The target is a bacterial anti-sigma factor antagonist, or possibly one domain of it. The binder, a nanobody, is modelled against a mostly helical site that mixes nonpolar side chains with polar and positively charged ones.

Target sequence: MAFNIESEIINNAAKLTLIGELDGGTAPLFKEKIEEVAQAEISKLVLMMDQLEYMSSAGLRILVFAKQKMGSGVEIFLVGTQEMVNDTIEQTGLHHSFHLVESYDFHS

Starting nanobody: QVQLQESGGGLVQAGGSLRLSCAASGSLSDVDLAGWYRQAPGKQREFVAISVDGITLYAGSVKGRFTISRDNAKNTVYLQMNSLEPEDTAVYYCNVIRERGSYWGQGTQVTVSA

This is the structural model for those sequences.
């Protein structure tokens, strides 16, 4: 499955939609999107992950990068993680550093 | 293939310090994440600290007291534990994660007495 990532700013949130498989070859695309949206004045980073079918350790590395890059003033949400991706995140304990949720309401 | 061996655990009184070491059998230069985890009797293994690309993250219960570091020349990951409390009593595990796998040490026991 090819990887694709789309971004949109909605109010004070950056919405990033991750589709397909995230690995060492595609992680740079994810990192570039994080860097792009970090330039906006946002208070929330919302990763739509319901169409992300696989994430390797390279994807975990970019999640950590996002946490540092966005700073303490930005909350990061991981939305709709599939079982295998969720297991990968939870095995490392990173789920304690992010908001793992089933859905996100951009109009609240 | 990376093999990990923890050392530096032991018995210490509350308020004391320990430094854990995790020696790797190979280079750590291509490791995506290095971390420390712990498991107390009857509990699930829990996150303590992670280091990746110069970024460190800590569990809230240890932030300010524990410091993760890495010495690539010695292929070793460290955990400096200060102001130890009895609730820090656990087996501490080193973990490194590469693109091709996750590797765990066998653990080192830390016991903190009141």
């Amino acid at each position: 499955m090819a990887f694709n990532i789309e971004s949109e700013i909605i109010n004070n949130a950056a919405k990033l939609t991750l589709i397909g498989e995230l690995d060492g070859g595609t992680a740079p695309l994810f990192k570039e999107k994080i860097e792009e949206v970090a330039q906006a004045e946002i208070s929330k980073l919302v990763l739509m992950m319901d169409q992300l079918e696989y994430m390797s350790s390279a994807g975990l590395r970019i999640l950590v990068f996002a946490k540092q890059k966005m700073g303490s003033g930005v909350e990061i949400f991981l939305v709709g993680t599939q079982e295998m991706v969720n297991d990968t995140i939870e095995q490392t304990g990173l789920h304690h550093s992010f908001h793992l949720v089933e859905s996100y309401d951009f109009h609240s | 293939q990376v093999q990990l061996q923890e050392s530096g655990g032991g018995l210490v009184q509350a308020g004391g310090s320990l430094r854990l070491s995790c020696a790797a059998s190979g280079s750590l230069s291509d490791v995506d994440l290095a971390g420390w985890y712990r498991q107390a009797p009857g509990k699930q293994r829990e996150f303590v600290a992670i280091s990746v690309d110069g970024i460190t993250l800590y569990a809230g219960s240890v932030k300010g007291r524990f410091t993760i570091s890495r010495d690539n020349a010695k292929n070793t990951v460290y955990l400096q534990m200060n102001s130890l409390e009895p609730e820090d009593t656990a087996v501490y595990y080193c973990n490194v994660i590469r693109e091709r796998g996750s590797y765990w040490g066998q653990g080192t026991q830390v016991t903190v007495s009141a």

Residues are numbered sequentially along each chain, not by an antibody scheme. All structures and outcomes here are computed predictions, and none has been tested experimentally.

At the start, the nanobody's CDR1 and CDR2 loops meet the target helix running from S57 to Q68, while CDR3 reaches target S56 and S57. Framework Y37 hydrogen-bonds to the backbone of target T92. Each round mutates the working design, the best so far, and is judged against it. Mutations always refer to the nanobody.

What happens with D32→Y + L33→Y + D53→A + E99→D? Binder D32 and D53 form salt bridges with target R61, D32 and E99 hydrogen-bond to target S57, E99 also bonds to target S56, and L33 rests on target L60.

Predicted binding is greatly reduced, and the variant has no reliable placement on the target. Removing the acids around the arginine while adding bulky rings is a plausible cause, but no single mutation can be blamed.

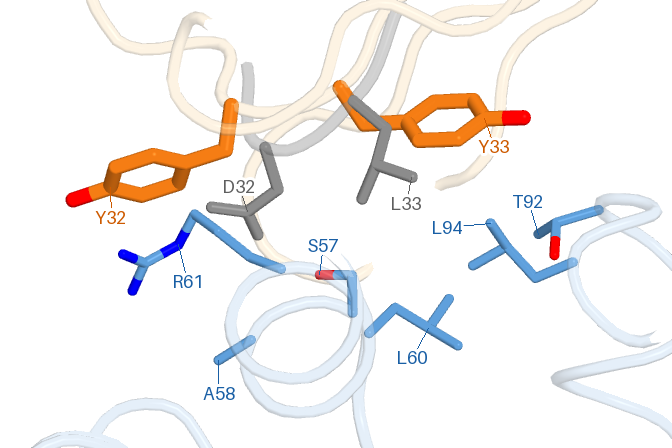
D32→Y and L33→Y are laid onto the earlier pose near target S57, L60 and R61, with old side chains gray, new ones orange and target residues blue. In every panel, a dashed line is a polar contact in that particular model; a bond that most other predictions lack is treated as absent in the text.

In CDR2, L57 lies against target V64 and K67. How does L57→I fare?

Predicted binding is essentially unchanged, so leucine stays. Isoleucine keeps the contact with V64 but not with K67, suggesting that either nonpolar shape can serve here.

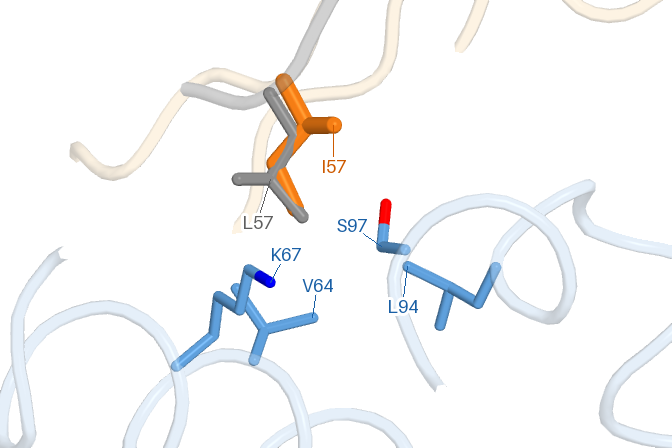
L57→I is shown with target V64, K67, L94 and S97.

What does V52→M do, given that this CDR2 valine sits against target R61 and V64?

The variant is predicted to bind worse, and its position on the target becomes uncertain. Methionine is also nonpolar, but may be too long for the space beside the helix.

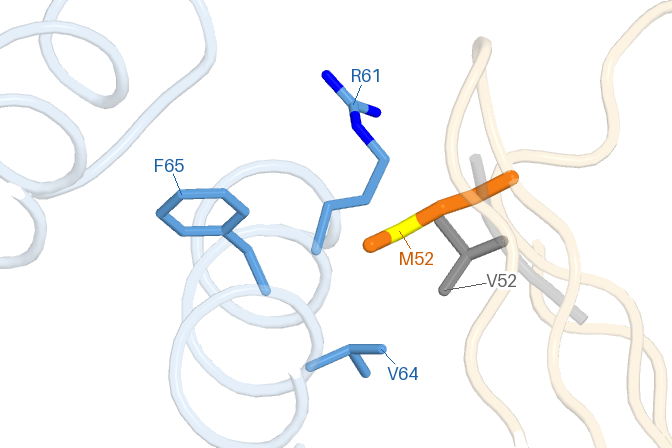
V52→M appears beside target R61, V64 and F65.

Its neighbor D53 makes a salt bridge with target R61. What is the effect of D53→W?

The predicted effect is negative, with no dependable bound structure. Tryptophan can stack against arginine, but it gives up the negative charge and adds bulk, and either could be costly.

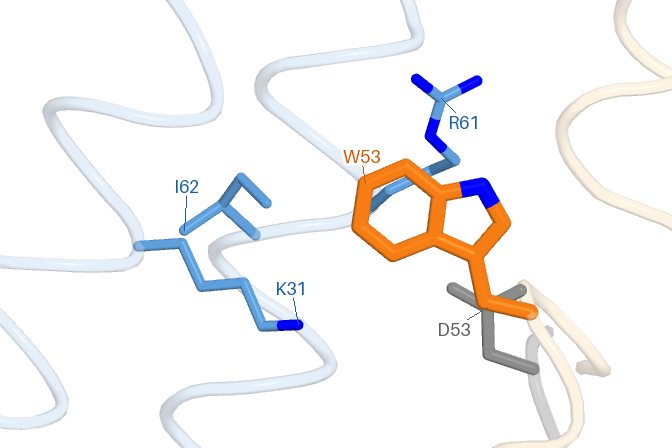
D53→W is drawn with target K31, R61 and I62.

And what about D53→S, which puts a small polar residue in place of the same salt-bridging aspartate?

This variant is also a poorer predicted binder, again without a settled placement. Since large and small neutral replacements both lose ground, the charge facing target R61 is probably what matters.

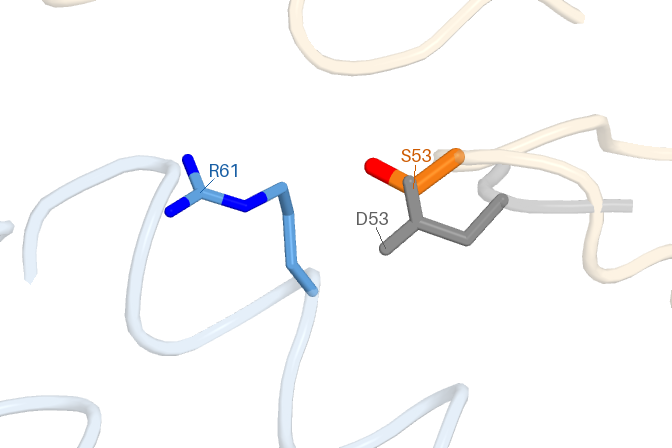
D53→S is shown next to target R61.

How does L28→I + I97→L + R98→G + E99→D compare? L28 in CDR1 has no steady contact, and I97 in CDR3 only grazes target S57 and T92. The backbones of binder R98 and E99 hydrogen-bond to target S57, and E99 also bonds to target S56.

The set is predicted to destabilize the complex, and no clear binding geometry emerges. Glycine may loosen the stretch of CDR3 that holds S57, though the mutations cannot be separated.

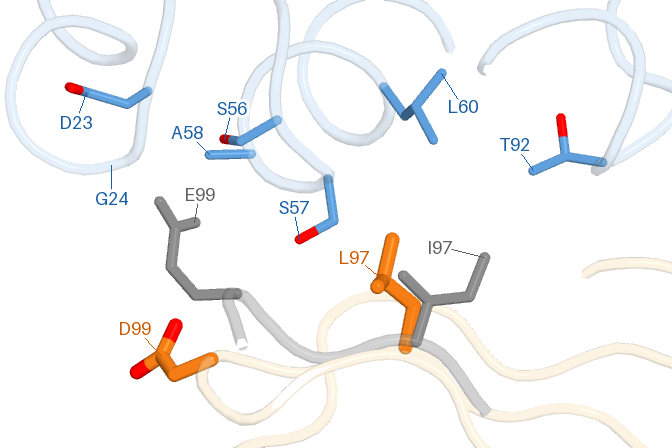
E99→D and I97→L are laid onto the earlier pose near target S56, S57, L60 and T92.

What follows from L33→V + I55→V + L57→Q + E99→D? Binder L33 touches target L60, and I55 in CDR2 covers target V64, F65 and Q68. Binder L57 meets target V64 and K67, while E99 bonds to target S56 and S57.

The variant is predicted to bind far worse and cannot be placed with confidence. Shortening side chains or making them polar across all the binding loops may remove too much contact at once.

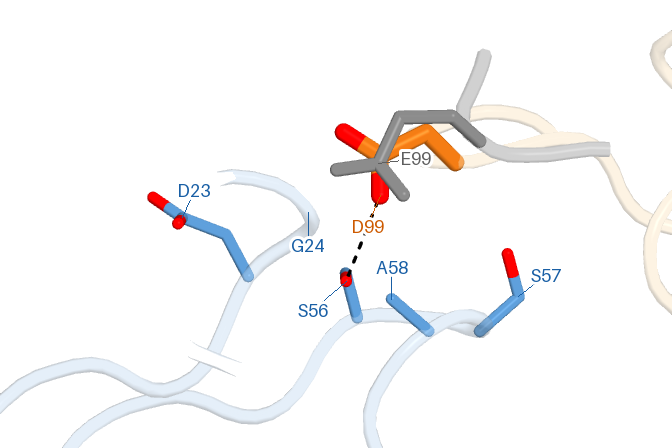
E99→D is shown with target S56, S57 and A58.

V52→I adds a single carbon to the valine lying against target R61 and V64. What does that do?

Predicted binding is reduced, and the modelled arrangement is unreliable. Together with the methionine result, this suggests a snug space with little room for anything larger than valine.

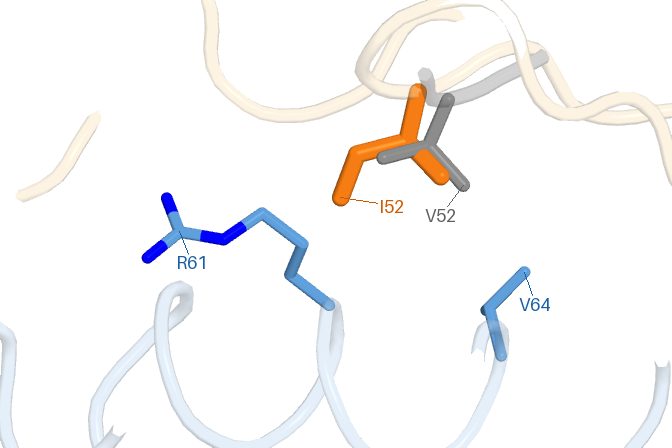
V52→I is drawn against target R61 and V64.

What comes of I55→L, which moves the branch in the side chain covering target V64, F65 and Q68?

There is no appreciable change in predicted binding, and isoleucine stays. Leucine keeps only the F65 contact, and binder L57 loses touch with target V64. The backbone of binder T56 gains a hydrogen bond to target Q68, which may offset those losses.

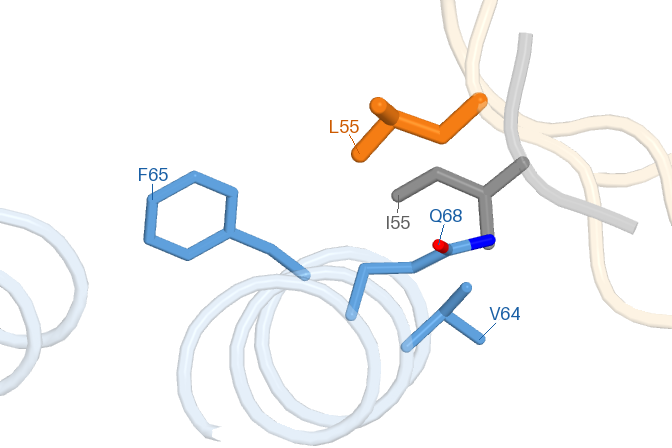
L55 from I55→L and the original isoleucine appear with target V64, F65 and Q68.

In CDR1, L33 rests on target L60. How does L33→I turn out?

Predicted binding is about the same, so the mutation is not kept. Isoleucine still touches L60, although the backbone hydrogen bonds from binder R98 and E99 to target S57 disappear. Preserving a nonpolar side chain of this size seems to be enough.

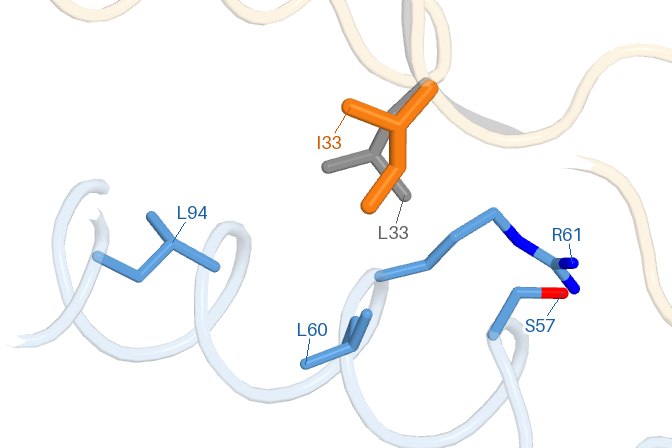
L33→I is shown among target S57, L60, R61 and L94.

V31, also in CDR1, has no steady contact with the target. What is the result of V31→E?

Predicted binding is improved, and this becomes the working design. The glutamate lies against target R61, while binder D32 loses its hydrogen bond to target S57 and its close packing with S57 and R61. Extra negative charge near the arginine is a likely benefit, although the new contact is not modelled as a salt bridge.

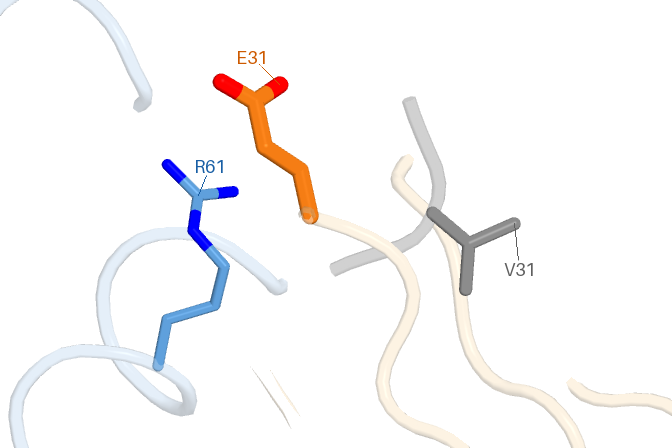
V31→E is drawn beside target R61.

With E31 in place, binder E99 hydrogen-bonds to target S57 through its backbone. What does E99→Y bring?

The predicted effect is negative. Tyrosine keeps that backbone bond, so the contacts do not explain the decline. A small or acidic side chain may be better suited to the start of this helix, where exposed backbone amides tend to favor negative charge.

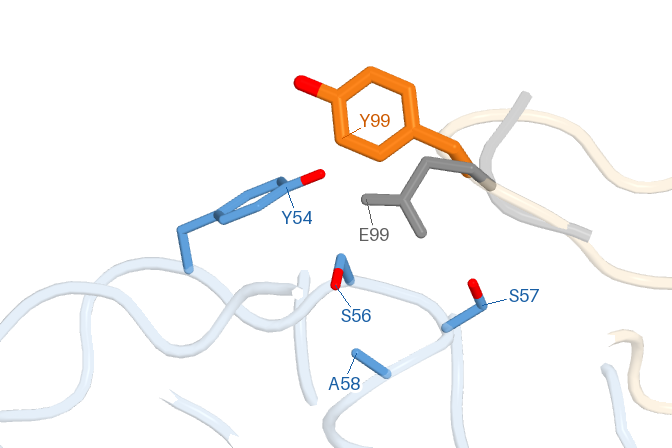
E99→Y appears with target Y54, S56, S57 and A58.

How does E31→W + I50→M + I55→V + R98→L perform? Binder E31 touches target R61, and I55 covers target V64, F65 and Q68. Binder I50 in CDR2 only brushes target L94, as R98 does target S57.

This variant is a much poorer predicted binder, with no trustworthy placement. Losing the recently added glutamate may contribute, but the other mutations could matter as much.

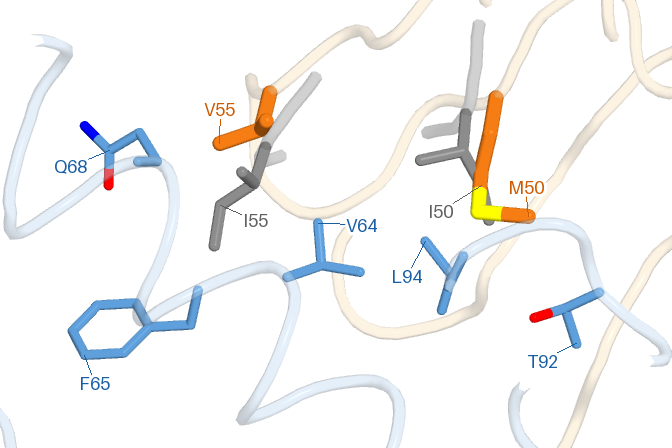
I55→V and I50→M are shown with target V64, F65, Q68, T92 and L94.

What happens with I55→N + L57→I + R98→N + E99→D? Binder I55 covers target V64, F65 and Q68, and L57 meets target V64 and K67. R98 is barely within reach of target S57, to which E99 makes a backbone hydrogen bond.

The combination is predicted to stabilize the complex, and the whole set is carried forward. Binder N55 keeps the isoleucine's partners, I57 extends its reach to target L94, S97 and F98, D99 hydrogen-bonds to target S57, and N98 remains peripheral. Elsewhere, binder D53 settles against target R61 and the T56 backbone bonds to target Q68, while binder L33 and I97 lose contact with target R61 and T92, respectively.

A better fit of CDR2 may be responsible, but no mutation earns the credit alone. L57→I by itself made no difference earlier, and E99→D also appeared in sets that fared worse.

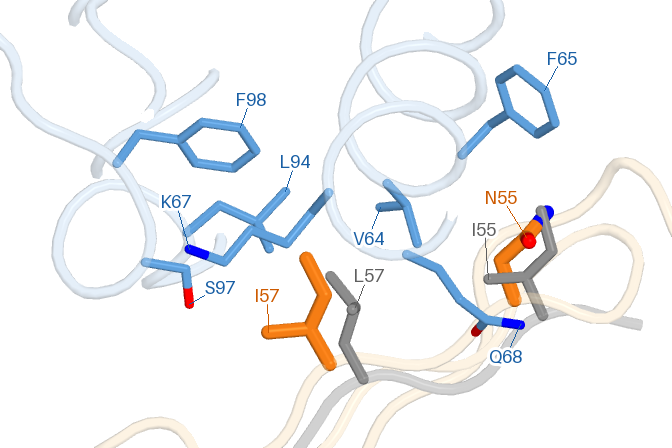
L57→I and I55→N are drawn with target V64, F65, K67, Q68 and L94.

Binder I57 now touches target V64, K67, L94, S97 and F98. What does I57→V do?

Predicted binding holds about level, and isoleucine stays. Valine keeps target V64, K67 and L94 but loses S97 and F98, while binder T56 gains a hydrogen bond to target Q68. The outer contacts appear dispensable as long as the nonpolar center is covered.

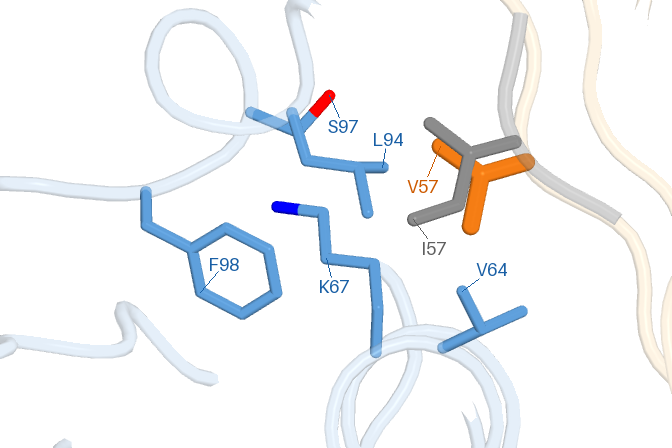
I57→V is shown with target V64, K67, L94, S97 and F98.

Binder L33 lies against target S57 and L60 in the working design. What is the effect of L33→Q?

Predicted binding is sharply reduced, and the complex has no well-defined arrangement. Glutamine probably puts a polar amide on a nonpolar patch with no suitable hydrogen-bond partner. That would also explain why isoleucine was tolerated here.

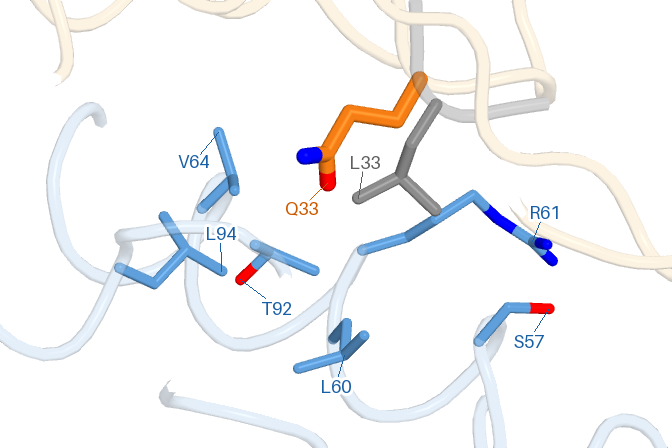
L33→Q appears among target S57, L60, V64 and L94.

How does I57→D fare, placing an acid where isoleucine touches target V64, K67, L94, S97 and F98?

The variant is predicted to bind worse. Aspartate touches target K67 and hydrogen-bonds to target S97, but leaves V64, L94 and F98. Binder I50 picks up target V64 and L94, and binder I97 meets target T92, yet these gains apparently fall short. Despite the nearby lysine, the position seems to prefer a nonpolar side chain.

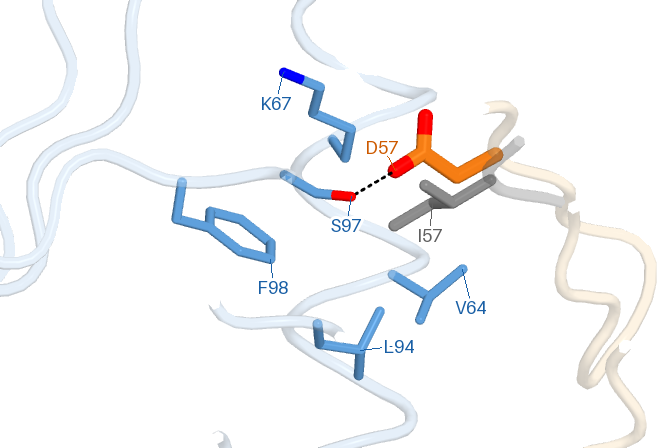
I57→D is drawn with target V64, K67, L94, S97 and F98.

In CDR3, binder I97 only grazes target S57 and T92. What comes of I97→Y?

The variant is a better predicted binder and becomes the working design. Tyrosine lies against target L60 and T92 and hydrogen-bonds to target Q91, while binder D99 gains a bond to the backbone of target S57. The ring likely fills space that isoleucine left open, with its hydroxyl reaching a polar partner.

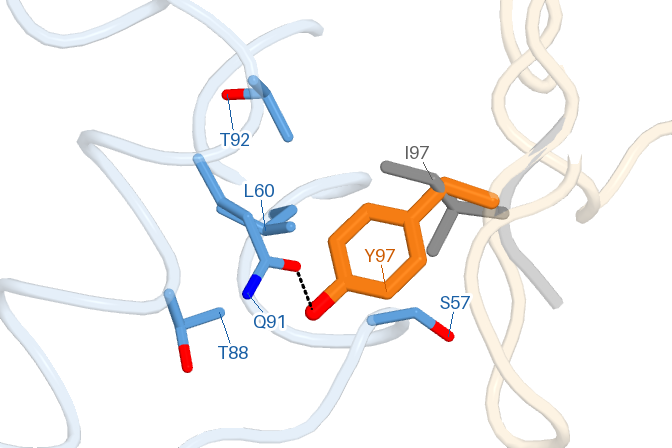
I97→Y is shown with target S57, L60, T88, Q91 and T92.

That variant is the best overall, carrying V31→E + I55→N + L57→I + I97→Y + R98→N + E99→D. It is predicted to bind far better than the starting nanobody, and its interface is modelled with confidence.

Final nanobody: QVQLQESGGGLVQAGGSLRLSCAASGSLSDEDLAGWYRQAPGKQREFVAISVDGNTIYAGSVKGRFTISRDNAKNTVYLQMNSLEPEDTAVYYCNVYNDRGSYWGQGTQVTVSA

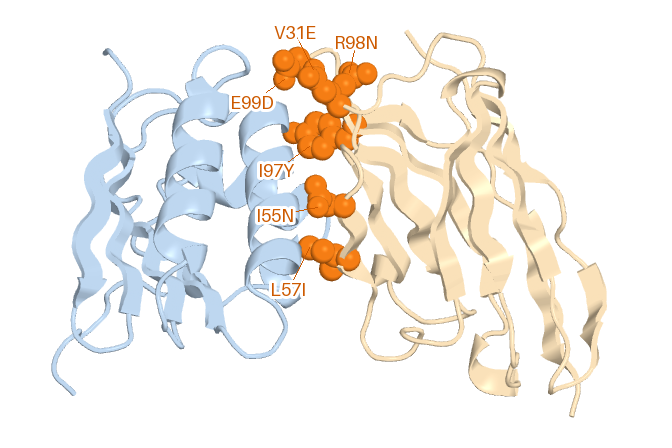
The whole final complex shows the target in pale blue and the binder in pale orange, with side chains that differ from the start as orange spheres.

Against this target, the predictions favor a nonpolar center bordered by acids and hydrogen bonds. At the center, they favor leucine or isoleucine at binder position 33 for target L60, valine at 52 for target R61 and V64, and an aliphatic side chain at 57 for target V64 and K67. Tyrosine at binder position 97 covers target L60 and T92 and bonds to Q91, alongside the unmutated framework Y37 at T92.

At the border, they favor acids at binder positions 31 and 53 near target R61. Binder D99 holds target S57, and N55 lies over target V64, F65 and Q68, though these mutations helped only as part of a set. The changes to avoid, according to the predictions, are glutamine at binder position 33, enlarging 52, removing the charge at 53, aspartate at 57 and tyrosine at 99.